Biochemist: Which surface of the target, a 3'-5' exonuclease from an unclassified Streptomyces, does this 67-residue minibinder cover?

Structural biologist: A patch of loops and short helical stretches, rich in histidine and arginine, with a few exposed hydrophobic side chains. The structures and binding effects are all computed, not measured, so they may be mistaken.

Biochemist: The target sequence is: MCVINIQTTGLHHPRAIHIAVCTPDSVLLNTLINPRQQIEPAATRLHRHTRYTLRNAPVFGDVCPLLADTLQGRRCVTYNLPFTRHVLHHELTRLSRHRQFAAEWADAMPVVAHWTGLWSARHGTYRNQRLDGPHEARSKCEALIHKLNQLSTTG

The starting binder, our first baseline, is: MTEEEKYFKKMSKKELVETFREYVEQYPVAKKRLDKLAKRVEKGDKDVDKELIEFYKMLQKDLVILA

Predicted complex (target, then binder):
């Protein structure tokens, strides 16, 4: 089992700018990525990266084989799976690669919402909770591992 | 003018609506709101810019800021 977090350029044709994959004991992957695309101001305000700070990072195509090897055969937990899957889909499509990563995906965000138990009458659902830590992919992985440990120890 | 407003002035309103549609497929309430905004964009309503930015901020809050 591992956790993954991806920081991105934003919502419009999203590209990855930072990917981390971690287990409780180790960091399996932690890399910045040159998106070769403008970054939405809202995204830069969160993770502080610009085209300039990322100019010397590898492009997604260079990282993709290592990411695929890292995820293969693993149960991989993320926070907001639809968004994570959407970003990876865009990146794979750009590479003309339609083969999905061979991981067993799980989403912690709805589990945390239900566990927290704060009902939103406005939306008719439990409120999603903010994952702790700065918008930095390794820090978010550490926060998610911490949250998963809390879930396992309290029910 | 905010950095979001400057950024979105470079995009057509139709392009913004198409971008937002990718994120609301599984959210019927949000999809209905977007359909109403899309009709106003097609109609050429000048008062829609603020609501498009508010929709973007909602998507950021629900999809990006939490994770």

Every mutation is on the binder. The first step pairs leucine 59 to tyrosine with isoleucine 65 to lysine. Leu59 rests on the target's Leu11, while Ile65 touches its Leu46 and makes a backbone hydrogen bond to its His135. Does this cost us predicted binding?

Structural biologist: Yes, a great deal, and the model finds no reliable pose. Extra bulk and a new charge may both disturb hydrophobic contacts, but we can't separate them.

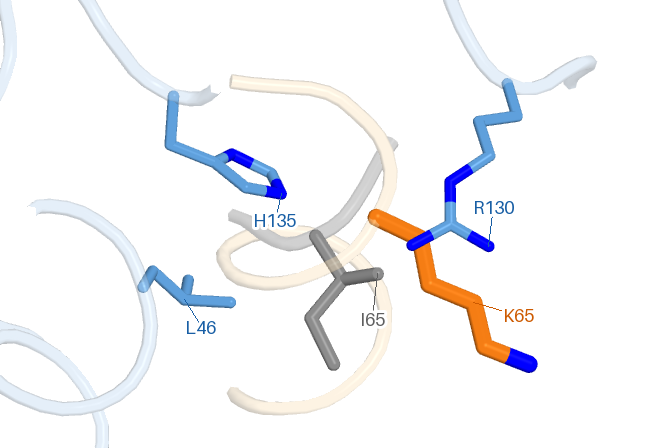
Isoleucine 65 to lysine near target Leu46, Arg130 and His135, with the old side chain gray, the new one orange and target residues blue. Throughout, dashed lines are the polar contacts of just the one model drawn; the text follows the consensus of the predictions, so the two can differ.

Biochemist: Take glutamate 4 to tyrosine with leucine 59 to isoleucine. Glu4 forms a salt bridge with the target's Arg45, and Leu59 meets its Leu11. Is modelled binding left intact?

Structural biologist: Yes, essentially untouched. Tyr4 only grazes Arg45, while Ile59 keeps the Leu11 contact. The salt bridge seems dispensable, but the baseline stays.

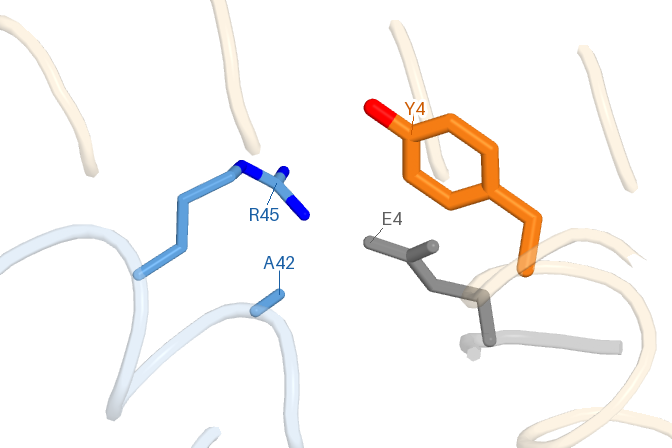
Glutamate 4 to tyrosine beside target Ala42 and Arg45.

Biochemist: Glu15 just brushes the target's His12. Should glutamate 15 to phenylalanine be avoided?

Structural biologist: Not necessarily; it's predicted to be neutral. The ring finds no lasting partner, so its hydrophobic surface presumably goes unused. We don't adopt it.

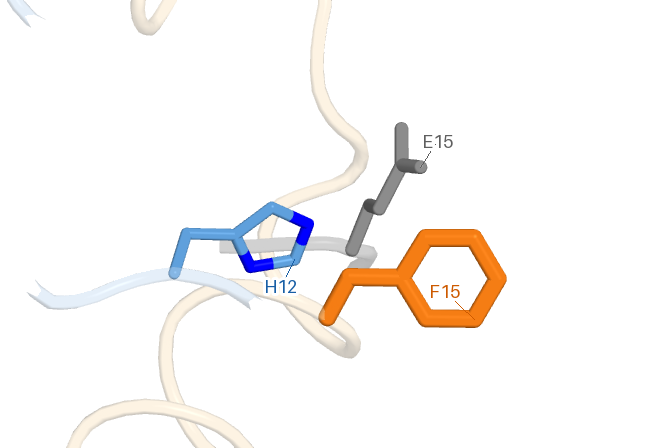
Glutamate 15 to phenylalanine near target His12.

Biochemist: Gln60 lies against the target's Leu11 and Ala42. Is the effect of glutamine 60 to glutamate on computed affinity positive, negative, or null?

Structural biologist: Negative. Glu60 keeps Ala42 but leaves Leu11, and the binder's tail loses backbone hydrogen bonds to target His135 and Leu131. A charge probably sits poorly on this nonpolar spot, near the target's acidic Glu40.

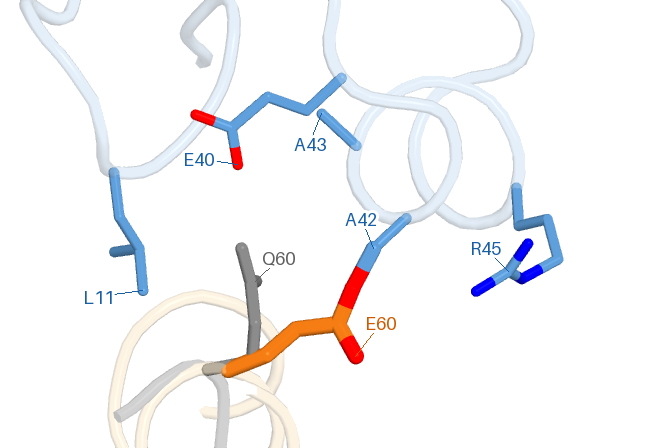
Glutamine 60 to glutamate among target Leu11, Glu40, Ala42, Ala43 and Arg45.

Biochemist: Now tyrosine 7 to glutamate with threonine 19 to lysine. Tyr7 covers the target's Gln38, Glu40 and Pro41, and Thr19 its Leu11 and His12. Is there a predicted cost?

Structural biologist: Yes, a large one, with no trustworthy pose. Glu7 would trade a ring for an acid near Glu40, and Lys19 might crowd His12. Either could be responsible.

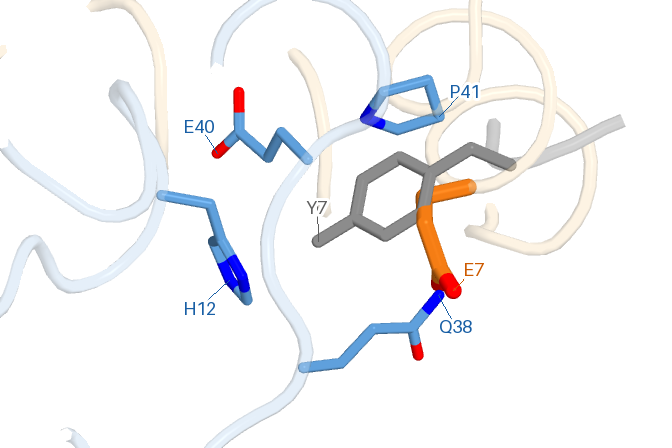
Tyrosine 7 to glutamate, laid onto the earlier design's pose, near target His12, Gln38, Glu40 and Pro41.

Biochemist: Consider threonine 19 to valine with glutamate 22 to tyrosine. Thr19 meets the target's Leu11 and His12, and Glu22 touches and hydrogen-bonds to its His86. Does modelled binding survive?

Structural biologist: Yes, and it improves, making this the baseline. Val19 sits against His12 and Tyr22 against His86. Valine is threonine's size without the hydroxyl, and tyrosine offers a broad ring, so either might pack better against a histidine.

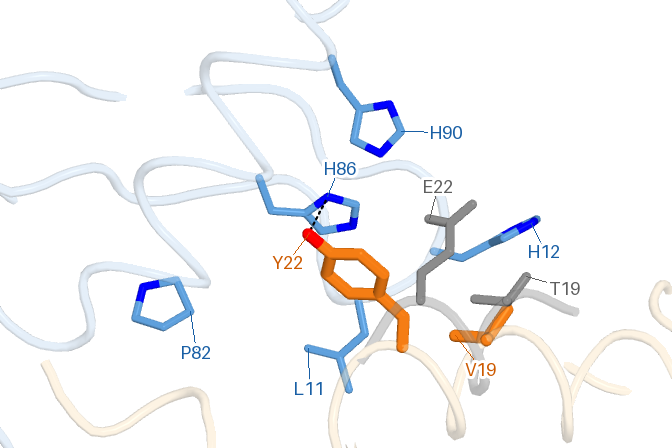
Glutamate 22 to tyrosine and threonine 19 to valine, with target Leu11, His12, Pro82, His86 and His90.

Biochemist: Leu66 now contacts the target's Tyr79, Met109, Asn128 and Arg130, and pairs backbones with its Leu131. Should we avoid leucine 66 to phenylalanine?

Structural biologist: Yes, predicted binding drops. Phe66 moves over to target Gly10, Leu11, Leu46 and Phe83, while binder Leu59, Gln60 and Val64 all lose Leu11. The ring appears to displace useful contacts.

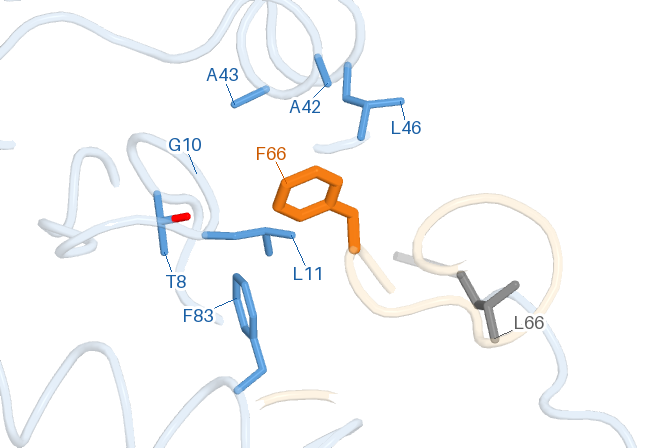
Leucine 66 to phenylalanine, with the old binder laid onto the new pose, near target Gly10, Leu11, Leu46 and Phe83.

Biochemist: Met11, in a binder loop, leans on the target's His12. Is methionine 11 to valine positive, negative, or null for predicted affinity?

Structural biologist: Positive, and it joins the baseline. Val11 keeps His12, which the binder's Phe8 now reaches too. The shorter side chain may make room for that ring, though the tail's contacts also rearrange.

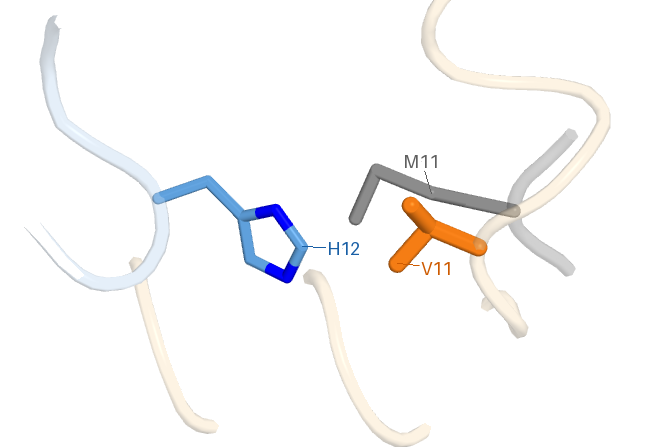
Methionine 11 to valine beside target His12.

Biochemist: Next is tyrosine 23 to isoleucine with lysine 61 to arginine. Tyr23 touches the target's Leu11, Phe83 and His86 and hydrogen-bonds to the Leu11 backbone; Lys61 skims its Arg130. Do we lose computed binding?

Structural biologist: Yes, heavily. Ile23 retains only the packing on Leu11, and Arg61 lies near the target's Arg122. The lost ring and hydroxyl, charge repulsion, or both could explain it.

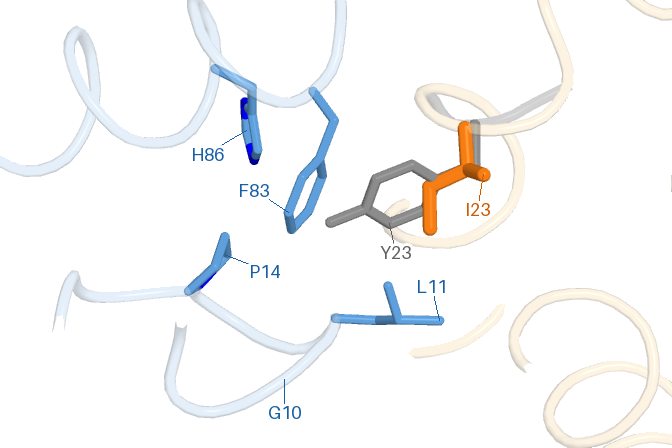
Tyrosine 23 to isoleucine among target Gly10, Leu11, Pro14, Phe83 and His86.

Biochemist: Tyr27 rests on the target's Thr125 and hydrogen-bonds to its Asn128. Does tyrosine 27 to leucine leave predicted binding intact?

Structural biologist: Yes, about unchanged. Leu27 settles on target His123, which binder Met58 and Leu63 give up. That looks like an even exchange, and Tyr27 stays.

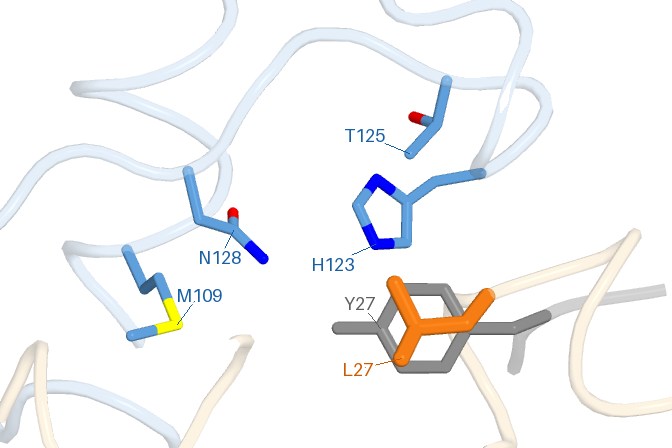
Tyrosine 27 to leucine near target Met109, His123, Thr125 and Asn128.

Biochemist: Arg33 sits close to another positive charge, the target's Arg122. Is arginine 33 to serine one to avoid?

Structural biologist: Not necessarily; it's neutral in the model. Ser33 has no stable target contact. Any repulsion was probably weak, perhaps screened by solvent, and we keep Arg33.

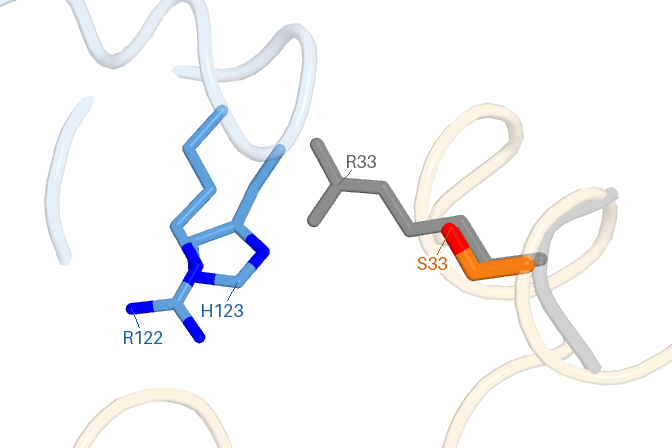
Arginine 33 to serine near target Arg122 and His123.

Biochemist: What about glutamate 4 to tryptophan with valine 19 to leucine? Glu4 pairs with the target's Arg45, and Val19 touches its His12. Is the predicted effect positive, negative, or null?

Structural biologist: Strongly negative, and the binder shifts position. Trp4 holds no contact, Leu19 scarcely reaches target Leu11 and His12, and binder Glu15 loses hydrogen bonds to target His12 and His13. Since tyrosine was tolerated at position 4, I suspect leucine fits badly, but this step doesn't isolate it.

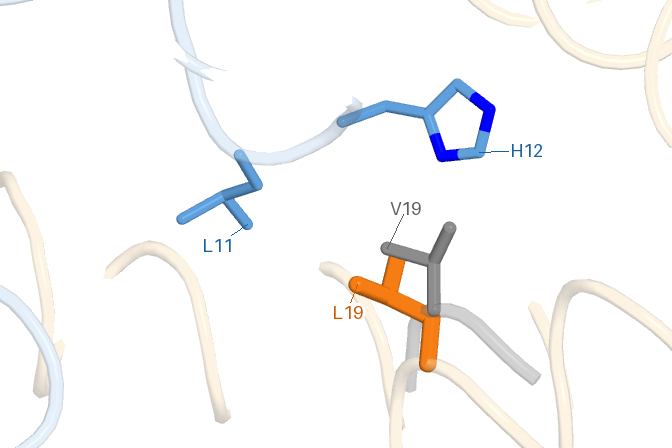
Valine 19 to leucine beside target Leu11 and His12.

Biochemist: The binder's terminal Ala67 makes a backbone hydrogen bond to the target's Gln7. Does alanine 67 to proline cost us anything?

Structural biologist: No, it gains predicted binding and enters the baseline. Pro67 nestles against target Thr8, Gly10, Ala43 and Leu46, with a backbone hydrogen bond to His135. Binder Val64 moves onto target Met109, Asn128 and Arg130. The rigid ring probably fills a small hollow and steadies the tail.

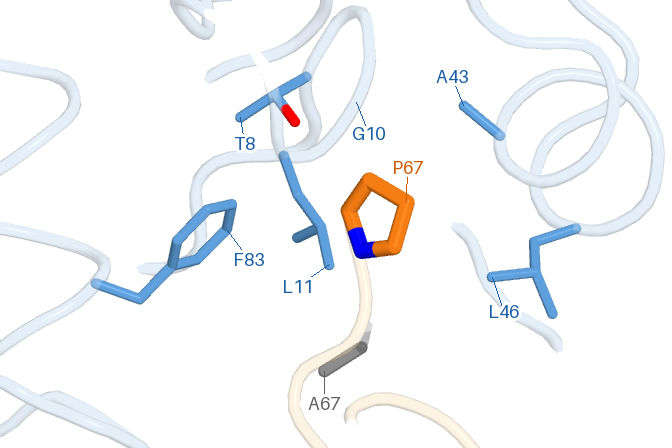
Alanine 67 to proline, with the old binder laid onto the new pose, near target Thr8, Gly10, Ala43 and Leu46.

Biochemist: Phe8 lies against the target's His12 and Glu40. Does phenylalanine 8 to tyrosine preserve modelled binding?

Structural biologist: No, it impairs it severely. Tyr8 touches and hydrogen-bonds to Glu40 but leaves His12, and binder Tyr56 stops packing against Glu40. Accommodating the hydroxyl may pull the ring out of place.

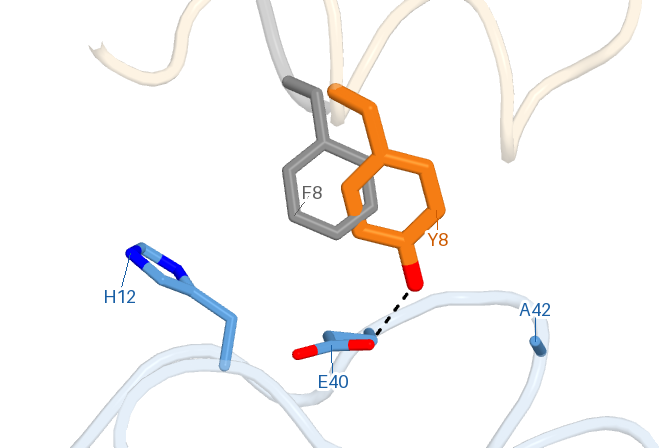
Phenylalanine 8 to tyrosine near target His12, Glu40 and Ala42.

Biochemist: With Phe8 back against target His12 and Glu40, should phenylalanine 8 to histidine be avoided?

Structural biologist: Yes, predicted binding drops sharply. His8 keeps no consistent target contact. Both replacements are more polar and both lose His12, suggesting this site prefers a fully nonpolar ring.

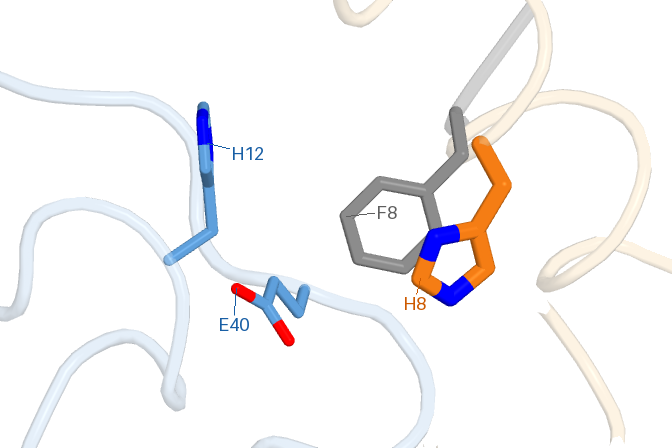
Phenylalanine 8 to histidine near target His12 and Glu40.

Biochemist: Tyr22 contacts the target's Pro82 and His86 and hydrogen-bonds to the Pro82 backbone. Is tyrosine 22 to threonine positive, negative, or null for computed affinity?

Structural biologist: Null, although Thr22 hardly reaches His86. So the earlier paired gain may owe more to Val19, or to removing the binder's Glu22, than to the ring. Tyr22 remains.

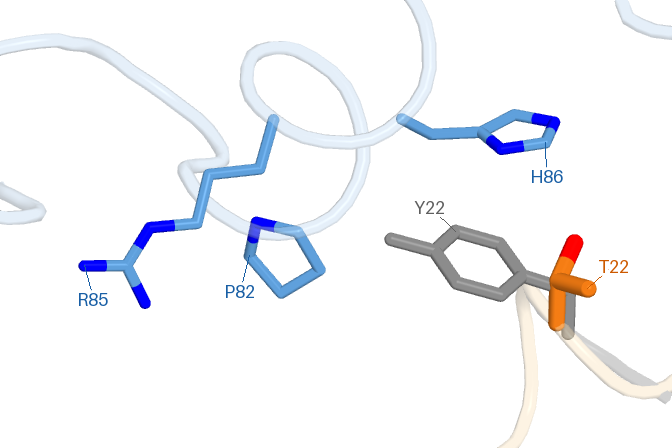
Tyrosine 22 to threonine near target Pro82, Arg85 and His86.

Biochemist: Met58 touches the target's His123. Does methionine 58 to phenylalanine cost any predicted binding?

Structural biologist: No cost; it holds. Phe58 makes the same contact, so either hydrophobic side chain seems to serve. The baseline keeps methionine.

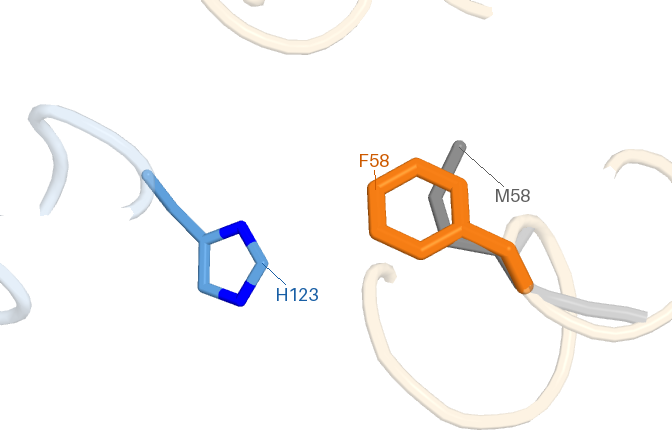
Methionine 58 to phenylalanine beside target His123.

Biochemist: Val19 sits against the target's His12. Does valine 19 to isoleucine leave modelled binding intact?

Structural biologist: No, it weakens it. Ile19 still meets His12, and binder Pro67 loses target Thr8, which hardly explains the result. Tight space is plausible, since the pairs containing lysine or leucine here also fared poorly.

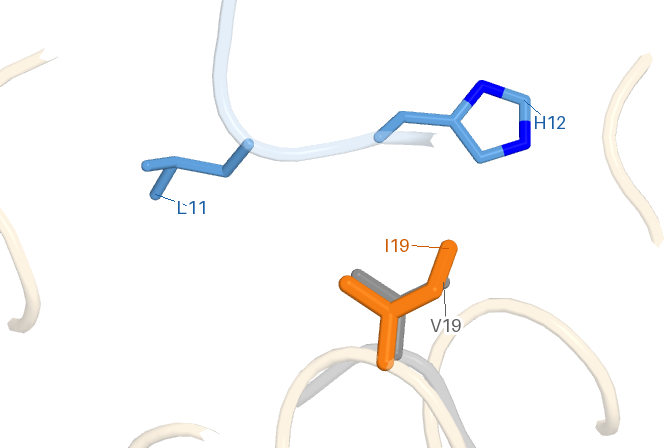
Valine 19 to isoleucine beside target Leu11 and His12.

Biochemist: Ile65 now rests on the target's Phe83. Should isoleucine 65 to proline be avoided?

Structural biologist: Yes, predicted binding falls. Pro65 turns to target Met109, Asn128 and Arg130, which binder Val64 loses. Proline's restricted backbone may force the tail into a poorer arrangement.

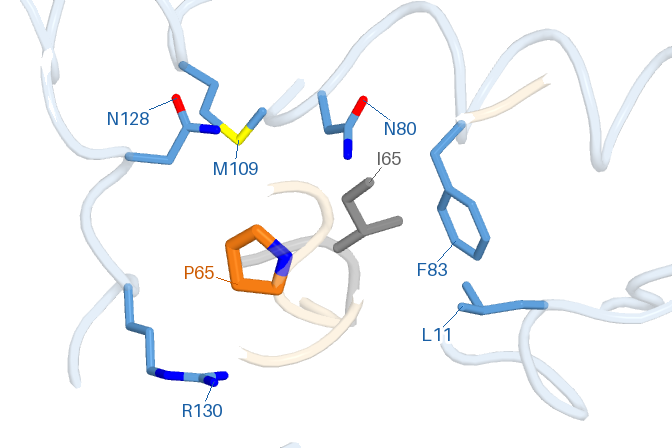
Isoleucine 65 to proline among target Leu11, Asn80, Phe83, Met109, Asn128 and Arg130.

Biochemist: Which design comes out best overall?

Structural biologist: The one combining methionine 11 to valine, threonine 19 to valine, glutamate 22 to tyrosine and alanine 67 to proline. It is predicted to bind far better than the start, with a confidently modelled interface.

Its sequence is: MTEEEKYFKKVSKKELVEVFRYYVEQYPVAKKRLDKLAKRVEKGDKDVDKELIEFYKMLQKDLVILP

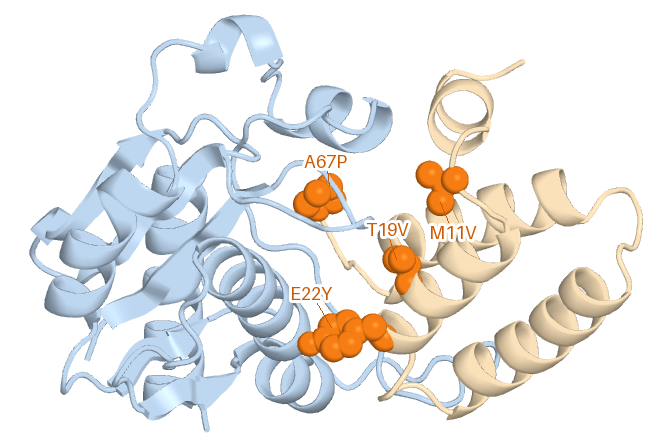
The final complex, with the target pale blue, the binder pale orange and side chains that differ from the start as orange spheres.

Biochemist: So what does this target want from a binder?

Structural biologist: The predictions favor closely fitted, mostly nonpolar packing around its Leu11 and His12. For His12, that means phenylalanine at binder position 8 and compact valines at 11 and 19. Leu11 is covered by the binder's Tyr23, Tyr56, Leu59 and uncharged Gln60, while binder Tyr7 lies over target Gln38, Glu40 and Pro41. The evidence for Tyr7, Tyr23 and Leu59 comes from paired mutations, and Tyr56 is untested. In the tail, they favor isoleucine at 65, leucine at 66 and proline at 67, against target Phe83, Leu46 and neighboring residues.

Binder positions 15, 22, 27, 33 and 58 each tolerate the substitution tried. The predictions argue against polar rings at 8, anything larger than valine at 19, an acid at 60, proline at 65 and phenylalanine at 66.